# Shaping an antibody Fv against a condensation domain-containing protein

The starting design is an antibody Fv that sits on its target, a condensation domain-containing protein from *Armadillidium nasatum*, mainly through its heavy-chain loops. Structures and outcomes alike are computed, not measured: each change in binding reflects how a structure prediction model rates that variant's interface.

Target sequence: MESLPAKVRKLRPIEIFLEVSQNEFSFNVPCYWMLLESKEKVTEKQIEETLRILYRNIDILQLCVRKENGEYWFCEMDEERILLKVRNNQSPYEIFDSETHTNFDSATGPLWRATFIPSHESLKENNFYTSNIMLTFNHAIVDGFTSLTICSSFLKVLNDVIGGKVEETYNFGEFNDGLETEELATQKIENLK

Starting design: VH: QVQLQQSGPELVRPGVSVKISCKGSGYVPDVSRMHWVKQSHAKSLEWIGVFHRIAKEANYNQKFKGRATMTVDKSSSTAYMELARLTSEDSAIYYCARPFKILDYDEEEWYWGQGTSVTVSS VL: DIVLTQSPASLAVSLGQRATISCRASESLLKDGKNYLNWFQQKPGQPPKLLISAASKLASGVPARFIGSGSGTDFSLNIHPVEEDDTAMYFCQQILSLPFTFGGGTKLEIK

Predicted complex (target, then binder):
Amino acid sequence: MESLPAKVRKLRPIEIFLEVSQNEFSFNVPCYWMLLESKEKVTEKQIEETLRILYRNIDILQLCVRKENGEYWFCEMDEERILLKVRNNQSPYEIFDSETHTNFDSATGPLWRATFIPSHESLKENNFYTSNIMLTFNHAIVDGFTSLTICSSFLKVLNDVIGGKVEETYNFGEFNDGLETEELATQKIENLK
Amino acid sequence: QVQLQQSGPELVRPGVSVKISCKGSGYVPDVSRMHWVKQSHAKSLEWIGVFHRIAKEANYNQKFKGRATMTVDKSSSTAYMELARLTSEDSAIYYCARPFKILDYDEEEWYWGQGTSVTVSS
Amino acid sequence: DIVLTQSPASLAVSLGQRATISCRASESLLKDGKNYLNWFQQKPGQPPKLLISAASKLASGVPARFIGSGSGTDFSLNIHPVEEDDTAMYFCQQILSLPFTFGGGTKLEIK
């Protein structure tokens, strides 16, 4: 689908540096590896529903990066998309290593992806199933605080999905590009006083 | 499971404005990329435009540009379309609609509101 | 603007027979191997419902008796066998370029 880009804002210099560096060198792609322990197997469909809820409620997960006349822009993607890979019978360590060196198609988006490694059918150690989920981000949209907040939100929503208690709406707060988070948080504290 | 609930019928005189609401609920409450469509005489469909919530930008069909204004209120999961300077030719059913397919294996769908009848009479 | 011309404007088909609806675009809808054409069904008193995307891909919950075909500027929707529940208006839509446009519609009636 070809239309006018839905431009959100220009990338700041540090964001451009991170975007360009990742595209050129696949350098230190942020990947957050979560080990899930559960009484019942976590299913692919539960992961899918969780990711859909995050996507719809966290604006930075809906963006791509477009270059126009030498300038870089955060834009809404032309086609909404979530990238989820399910990897069976593979070492989580090998997958994690691959994720930290695998870049994004920033122009098309999305600027994040998920990898799910389900429990083995026969693994029932200590009456818990163990599975893995990795969330990988383009560094231009996250810092450490933003990434951990998204991961925490993922875990909360996943628990709600597993428990059949999905809320009609979620409010995870406003996510910024990470580099502004400290400044905006300070402003909000001062405004509340 | 997805529901788009539109505001009720409007009977107005020529020259005024009407503002139609479209509230999302259920499985897909996101109103970020809401399309608006006009249907006259129960068969002719015209695309009015689409609003991009995050970018705060709209793409309007030129036929409606300057008269139609689309907005979204994320906190209430509600999209709005206001049409100004109404004439009898604007008497129609107005729909909100949005596509849904996010994962590659999701089935293609378009979710539509139930429609809002607008009648412009002298 | 891309103009979509549907034909016929109306047709009546016996139960179990084949209905064929044509949609012709004023410009090619093919880009990068994909045809940006949708088909919608609208039953009386209801909003439109997506039947076919990308000229030939079935939408959610749509029976296989709906067959979309064509490429570029010439597209068709075939319904075979026609069932009583198929009484509706049918519209093609292009989503290649703004403004998105619809065909004039085809009324299908079951004899």

Numbering runs sequentially along each chain. Heavy-chain CDR-H2 rests Ile54 and Ala55 against target Val8 and Glu76, while heavy-chain Arg53 and Lys74 pair with target Asp59. CDR-H1 meets target Glu49 and Arg56, and CDR-H3 reaches target Glu48, Arg52 and Ile82. Light-chain Lys31 pairs with target Glu2.

## 1. What does heavy-chain Glu57Arg + Leu103Ser do?

It underperforms the starting design by a wide margin in silico. In CDR-H2, Arg57 gains a hydrogen bond to the target's Lys7 backbone, but in CDR-H3, small, polar Ser103 loses leucine's packing on target Glu48 and Ile82. The pose shifts, and neither edit can be blamed alone.

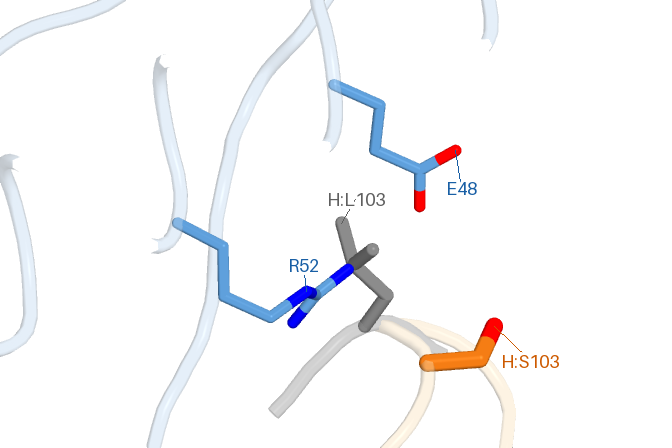
Heavy-chain Leu103Ser near target Glu48 and Arg52, with the old binder overlaid on the new pose (old side chain gray, new orange, target blue). Only one of the repeated predictions is pictured each time, with dashes for its possible hydrogen bonds; the description keeps to bonds found in a majority of the models.

## 2. How does heavy-chain Ser32Asp + Asn59Leu + Ile102Val + Leu103Ala fare?

This variant greatly underperforms in silico, with no reliable pose. Ile102 and Leu103 both lay against target Ile82, so shortening them may remove hydrophobic contact, though the other edits could also matter.

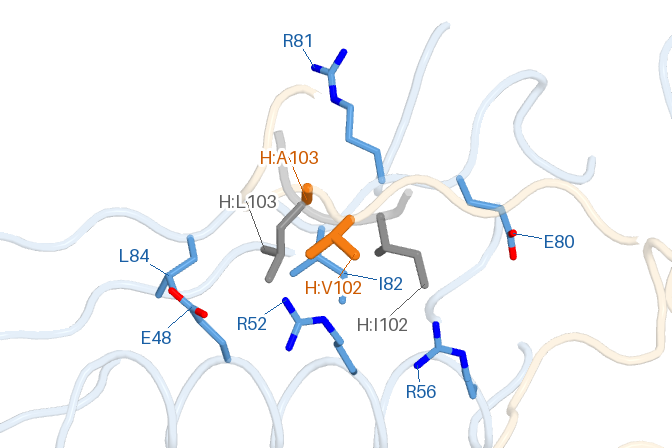
Heavy-chain Leu103Ala + Ile102Val, overlaid on the earlier pose, near target Arg56 and Ile82.

## 3. What comes of heavy-chain Arg33Met + light-chain Tyr36Thr?

The pair heavily underperforms in silico and cannot be placed confidently. Arg33, in CDR-H1, formed a salt bridge with target Glu76 and hydrogen-bonded to nearby backbone, which methionine's side chain cannot do. Tyr36 had no stable contact, but its edit cannot be excluded.

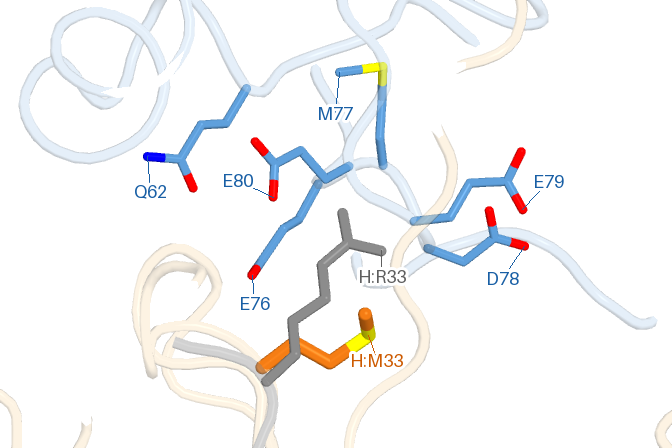
Heavy-chain Arg33Met near target Glu76, Met77 and Asp78.

## 4. What happens with heavy-chain Ile102Arg?

In silico it underperforms badly, leaving the pose uncertain. Ile102 nestled against target Tyr55 and Ile82, with a backbone hydrogen bond to the latter. A long cation probably suits this hydrophobic spot poorly, especially near target Arg56 and Arg81.

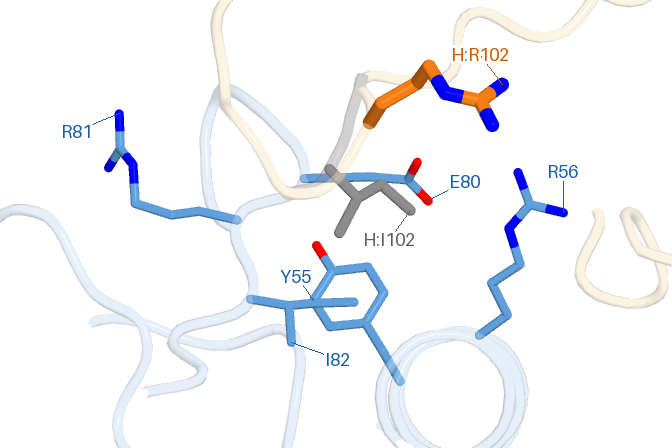
Heavy-chain Ile102Arg near target Tyr55, Arg56, Arg81 and Ile82.

## 5. How does heavy-chain Phe100Leu compare?

It outperforms the starting design in silico and becomes the running best. The CDR-H3 phenylalanine leaned on target Arg56, which leucine only grazes, and heavy-chain His52 loses its hydrogen bond to target Glu76. These contacts do not explain the gain.

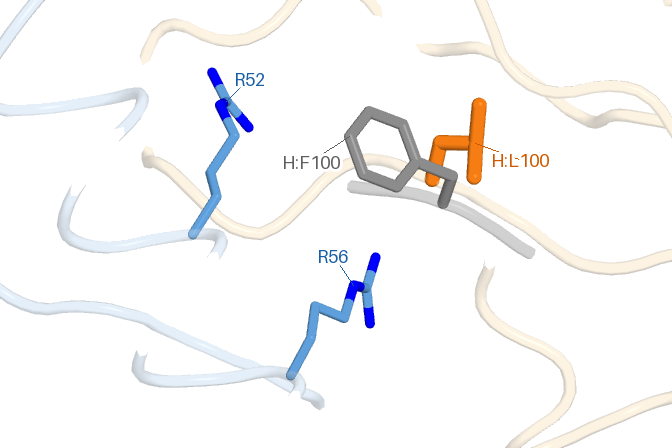
Heavy-chain Phe100Leu beside target Arg52 and Arg56.

## 6. What does heavy-chain Asp30Gly change?

The variant underperforms the running best in silico. Asp30, in CDR-H1, formed a salt bridge with target Arg56, while glycine makes no lasting contact and the binder shifts. That charge pair probably helps hold this particular pose.

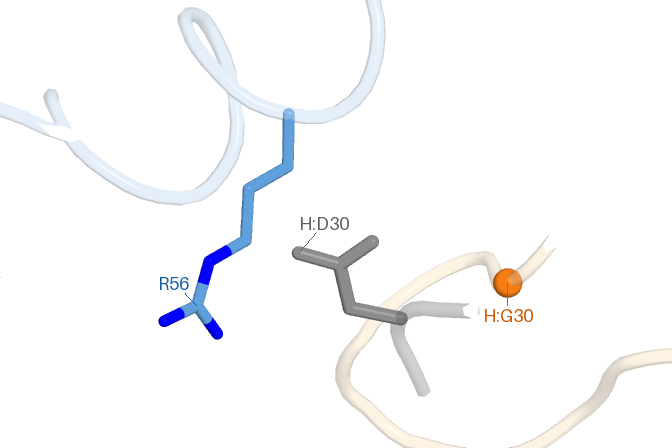
Heavy-chain Asp30Gly beside target Arg56.

## 7. What about heavy-chain Val28Ala + Ile54Thr + Leu100Asn + light-chain Leu98Ile?

Together they underperform sharply in silico. Thr54 and Asn100 add hydrogen bonds to target Gln62 and Arg56 respectively, but Ala28 loses valine's packing on that arginine. Light-chain Ile98 trades target Ser3 for Leu4. The new polar contacts may not repay the lost hydrophobic surface.

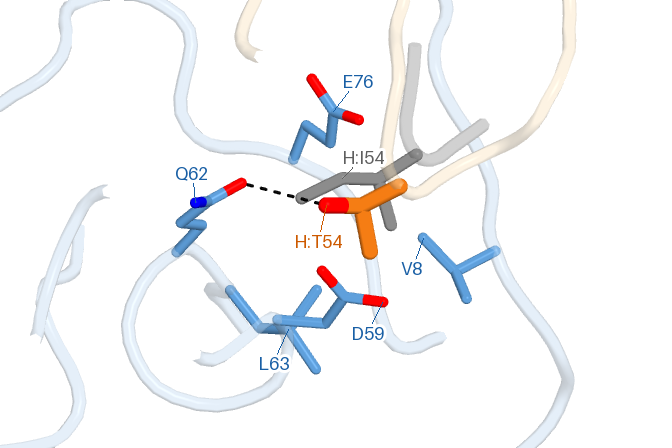
Heavy-chain Ile54Thr among target Val8, Asp59, Gln62, Leu63 and Glu76.

## 8. Where does heavy-chain Tyr105Leu lead?

It underperforms in silico. The CDR-H3 tyrosine hydrogen-bonded to target Glu44 and Glu48, whereas leucine merely rests against target Glu48 and Leu84. The pose moves, and heavy-chain Ile102 loses its backbone bond to target Ile82. This acidic patch seems to prefer a hydrogen-bond donor.

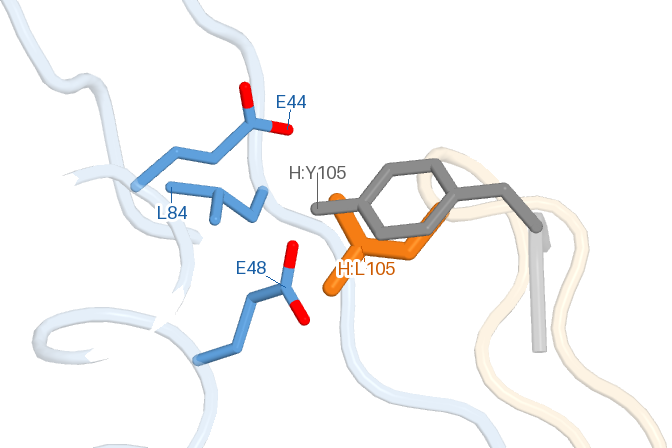
Heavy-chain Tyr105Leu near target Glu44, Glu48 and Leu84.

## 9. What is the effect of heavy-chain Tyr27Asn?

This edit underperforms the running best in silico. Tyr27, in CDR-H1, lay against target Glu49 and hydrogen-bonded to it. In the shifted pose, Asn27 instead makes a backbone hydrogen bond with target Arg56. Asparagine is probably too small to replace the ring.

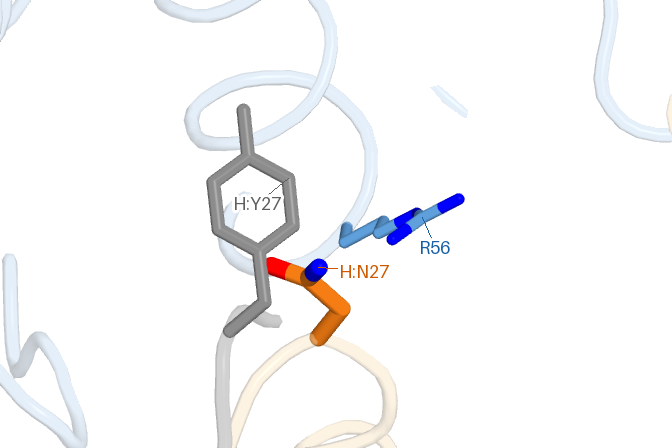
Heavy-chain Tyr27Asn near target Arg56, with the old binder overlaid on the new pose.

## 10. How does heavy-chain His52Tyr + Glu57Trp turn out?

It underperforms severely in silico, and no dependable pose emerges. His52 sat against target Ala6 and Glu76, while Glu57 skimmed target Pro5, Ala6 and Lys7. The larger rings may crowd CDR-H2, but their effects cannot be separated.

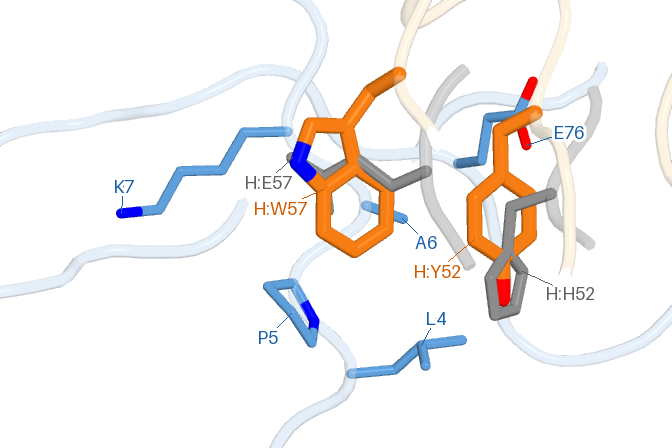
Heavy-chain His52Tyr + Glu57Trp near target Pro5, Ala6, Lys7 and Glu76.

## 11. What follows from heavy-chain Arg53Lys + Glu57Asp + Leu103Trp + light-chain Leu98Lys?

The combination greatly underperforms in silico. Trp103 reaches target Leu51 and Leu84, but Asp57 and light-chain Lys98 touch little or nothing. Heavy-chain positions 53 and 74 both lose their salt bridges to target Asp59, plausibly outweighing the added packing.

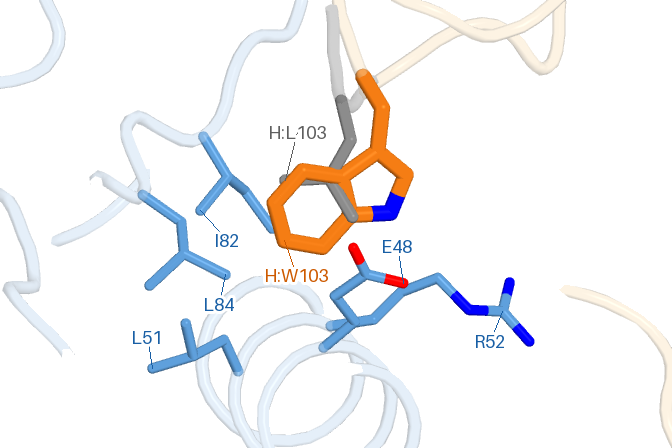
Heavy-chain Leu103Trp among target Glu48, Leu51, Ile82 and Leu84.

## 12. What does heavy-chain Leu103Tyr + light-chain Pro99Tyr bring?

In silico, the pair underperforms by a large margin. Tyr103 adds hydrogen bonds to target Glu48 and the Ile82 backbone, while light-chain Tyr99, in CDR-L3, just brushes target Glu2. Heavy-chain Asp30 and Arg33 lose salt bridges, so local gains may come at a cost elsewhere.

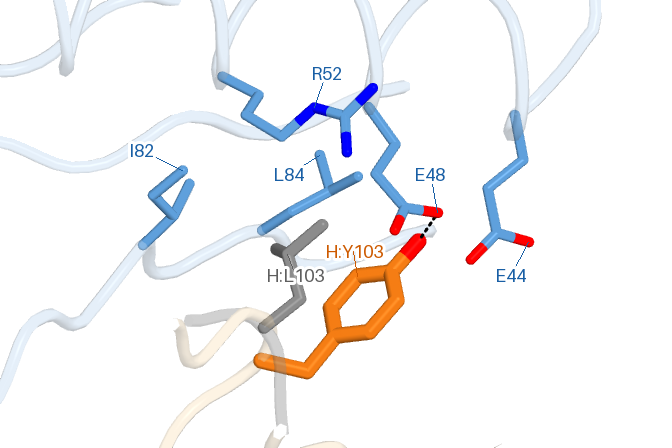
Heavy-chain Leu103Tyr near target Glu48, Ile82 and Leu84.

## 13. How does heavy-chain Glu57Ser + Tyr105Arg perform?

It outperforms the running best in silico and takes its place. Arg105 replaces tyrosine's hydrogen bonds with a salt bridge to target Glu48, despite lying near positive target Arg52. Ser57 hardly touches the target. The pose shifts, pairing heavy-chain Lys101 with target Glu79 and parting heavy-chain Asp30 from target Arg56. Better charge matching may contribute, though this variant isolates neither edit.

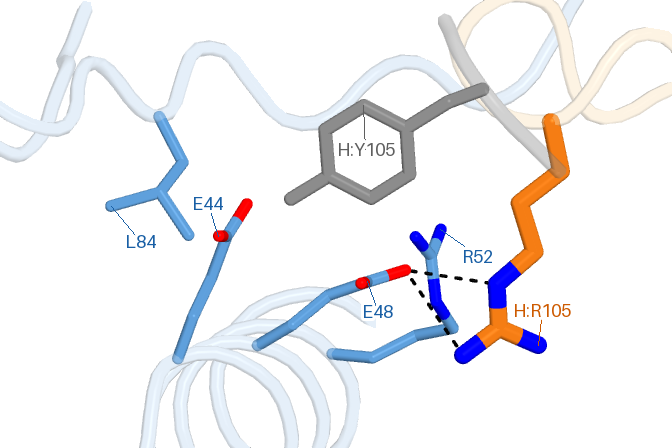
Heavy-chain Tyr105Arg near target Glu44, Glu48 and Arg52.

## 14. What does heavy-chain Asp30Gly do on this background?

It roughly matches the running best in silico and is not kept. Asp30 now only grazes target Arg56 and Gln62, and glycine makes no stable contact. Unlike in variant 6, there is no salt bridge to lose, which probably explains the difference.

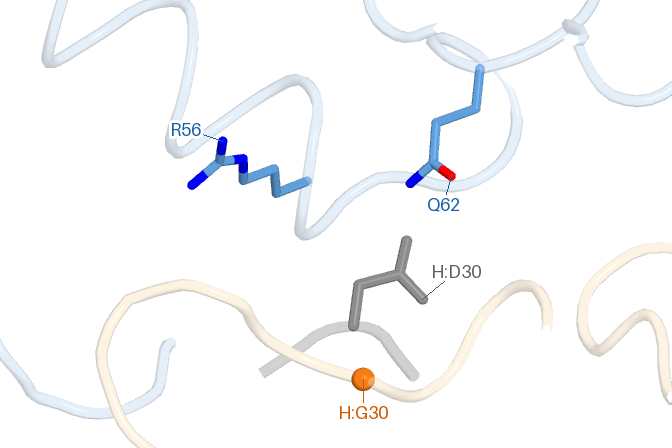
Heavy-chain Asp30Gly near target Arg56 and Gln62.

## 15. What results from heavy-chain Ser32Ala + Arg33His + Leu103Ala + Glu109Tyr?

This variant outperforms in silico and becomes the running best. His33 hydrogen-bonds to target Glu76, where arginine had come to pair with target Asp78. Ala103 keeps leucine's contacts with target Glu79 and Arg81 and its backbone bond to target Glu80, suggesting bulk is unnecessary in this pose. Ala32 makes only slight contact, and Tyr109 nothing steady. No single edit can take the credit.

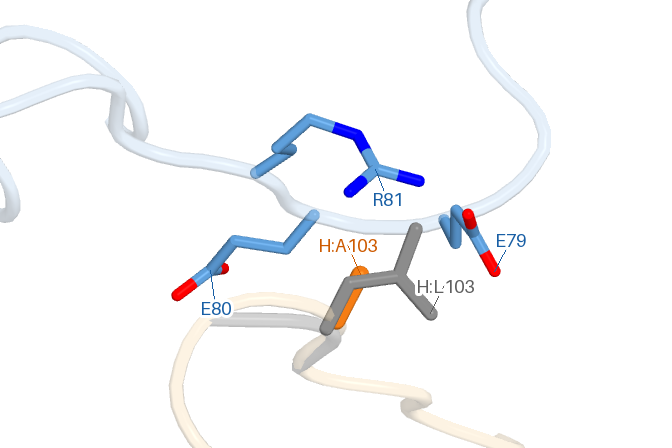
Heavy-chain Leu103Ala beside target Glu79, Glu80 and Arg81.

## 16. How does heavy-chain Arg105Tyr measure up?

Restoring tyrosine underperforms in silico. It hydrogen-bonds to target Glu48 but gives up arginine's salt bridge there and its packing on target Arg52. This lone edit suggests that positive charge is useful at this position.

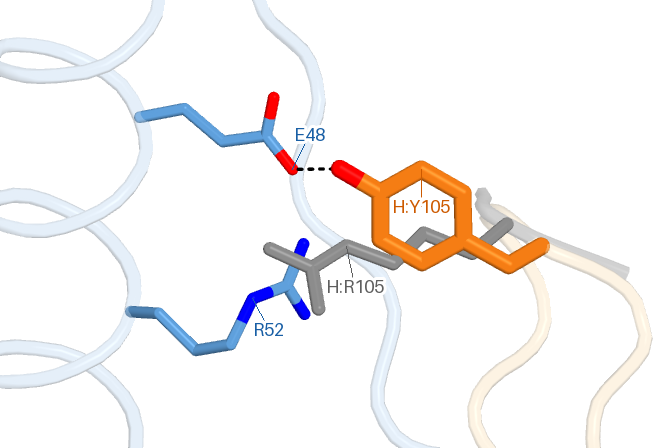
Heavy-chain Arg105Tyr near target Glu48 and Arg52.

## 17. What happens with heavy-chain Asp104Trp?

The variant underperforms in silico. Asp104, in CDR-H3, paired with target Arg52 and hydrogen-bonded to the target's Ile82 backbone. Tryptophan packs broadly and bonds to target Glu80, but loses both links. Charge appears to matter more than bulk here.

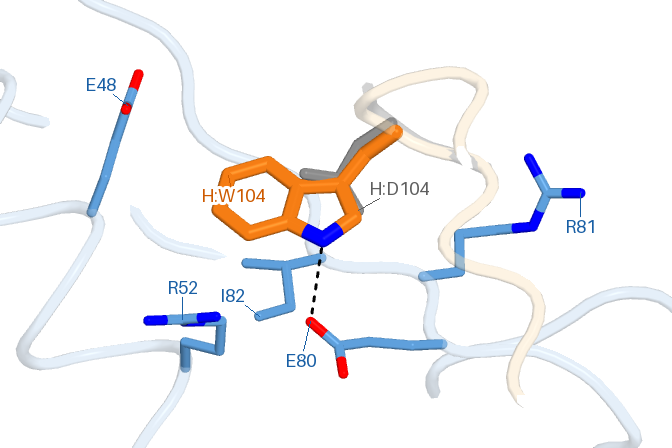
Heavy-chain Asp104Trp among target Glu48, Arg52, Glu80 and Ile82.

## What does this target want from a binder?

The overall best is variant 15, which far outperforms the start in silico and has a confidently predicted interface. It carries heavy-chain Ser32Ala + Arg33His + Glu57Ser + Phe100Leu + Leu103Ala + Tyr105Arg + Glu109Tyr, with the light chain unchanged.

Final design: VH: QVQLQQSGPELVRPGVSVKISCKGSGYVPDVAHMHWVKQSHAKSLEWIGVFHRIAKSANYNQKFKGRATMTVDKSSSTAYMELARLTSEDSAIYYCARPLKIADRDEEYWYWGQGTSVTVSS VL: DIVLTQSPASLAVSLGQRATISCRASESLLKDGKNYLNWFQQKPGQPPKLLISAASKLASGVPARFIGSGSGTDFSLNIHPVEEDDTAMYFCQQILSLPFTFGGGTKLEIK

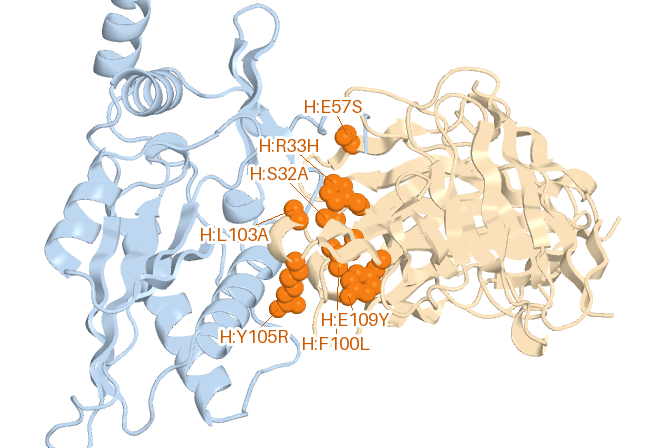
The final complex, with the target pale blue, the binder pale orange and side chains that differ from the start as orange spheres.

The predictions favor matched charges in CDR-H3: an acid at heavy-chain 104 for target Arg52, and arginine at 105 for target Glu48. They also favor leucine over phenylalanine at heavy-chain 100 and an aromatic at 27 against target Glu49. Heavy-chain Lys101 and Ala103 hold the target's Glu79–Arg81 loop, partly through backbone bonds.

The modelled interface also rests on heavy-chain Ile54 and Ala55 packing against target Val8, a hydrogen-bond donor at heavy-chain 33 for target Glu76, and heavy-chain Arg53 and Lys74 pairing with target Asp59. These were changed only in combination or not at all, so their individual worth is less certain.

The predictions disfavor arginine at heavy-chain 102, tryptophan at 104, leucine at 105 and asparagine at 27. Larger rings at heavy-chain 52, 57 and 103 also fare poorly, though only alongside other edits. Check the current pose before removing a charge, since heavy-chain Asp30 appears to matter only while it pairs with target Arg56.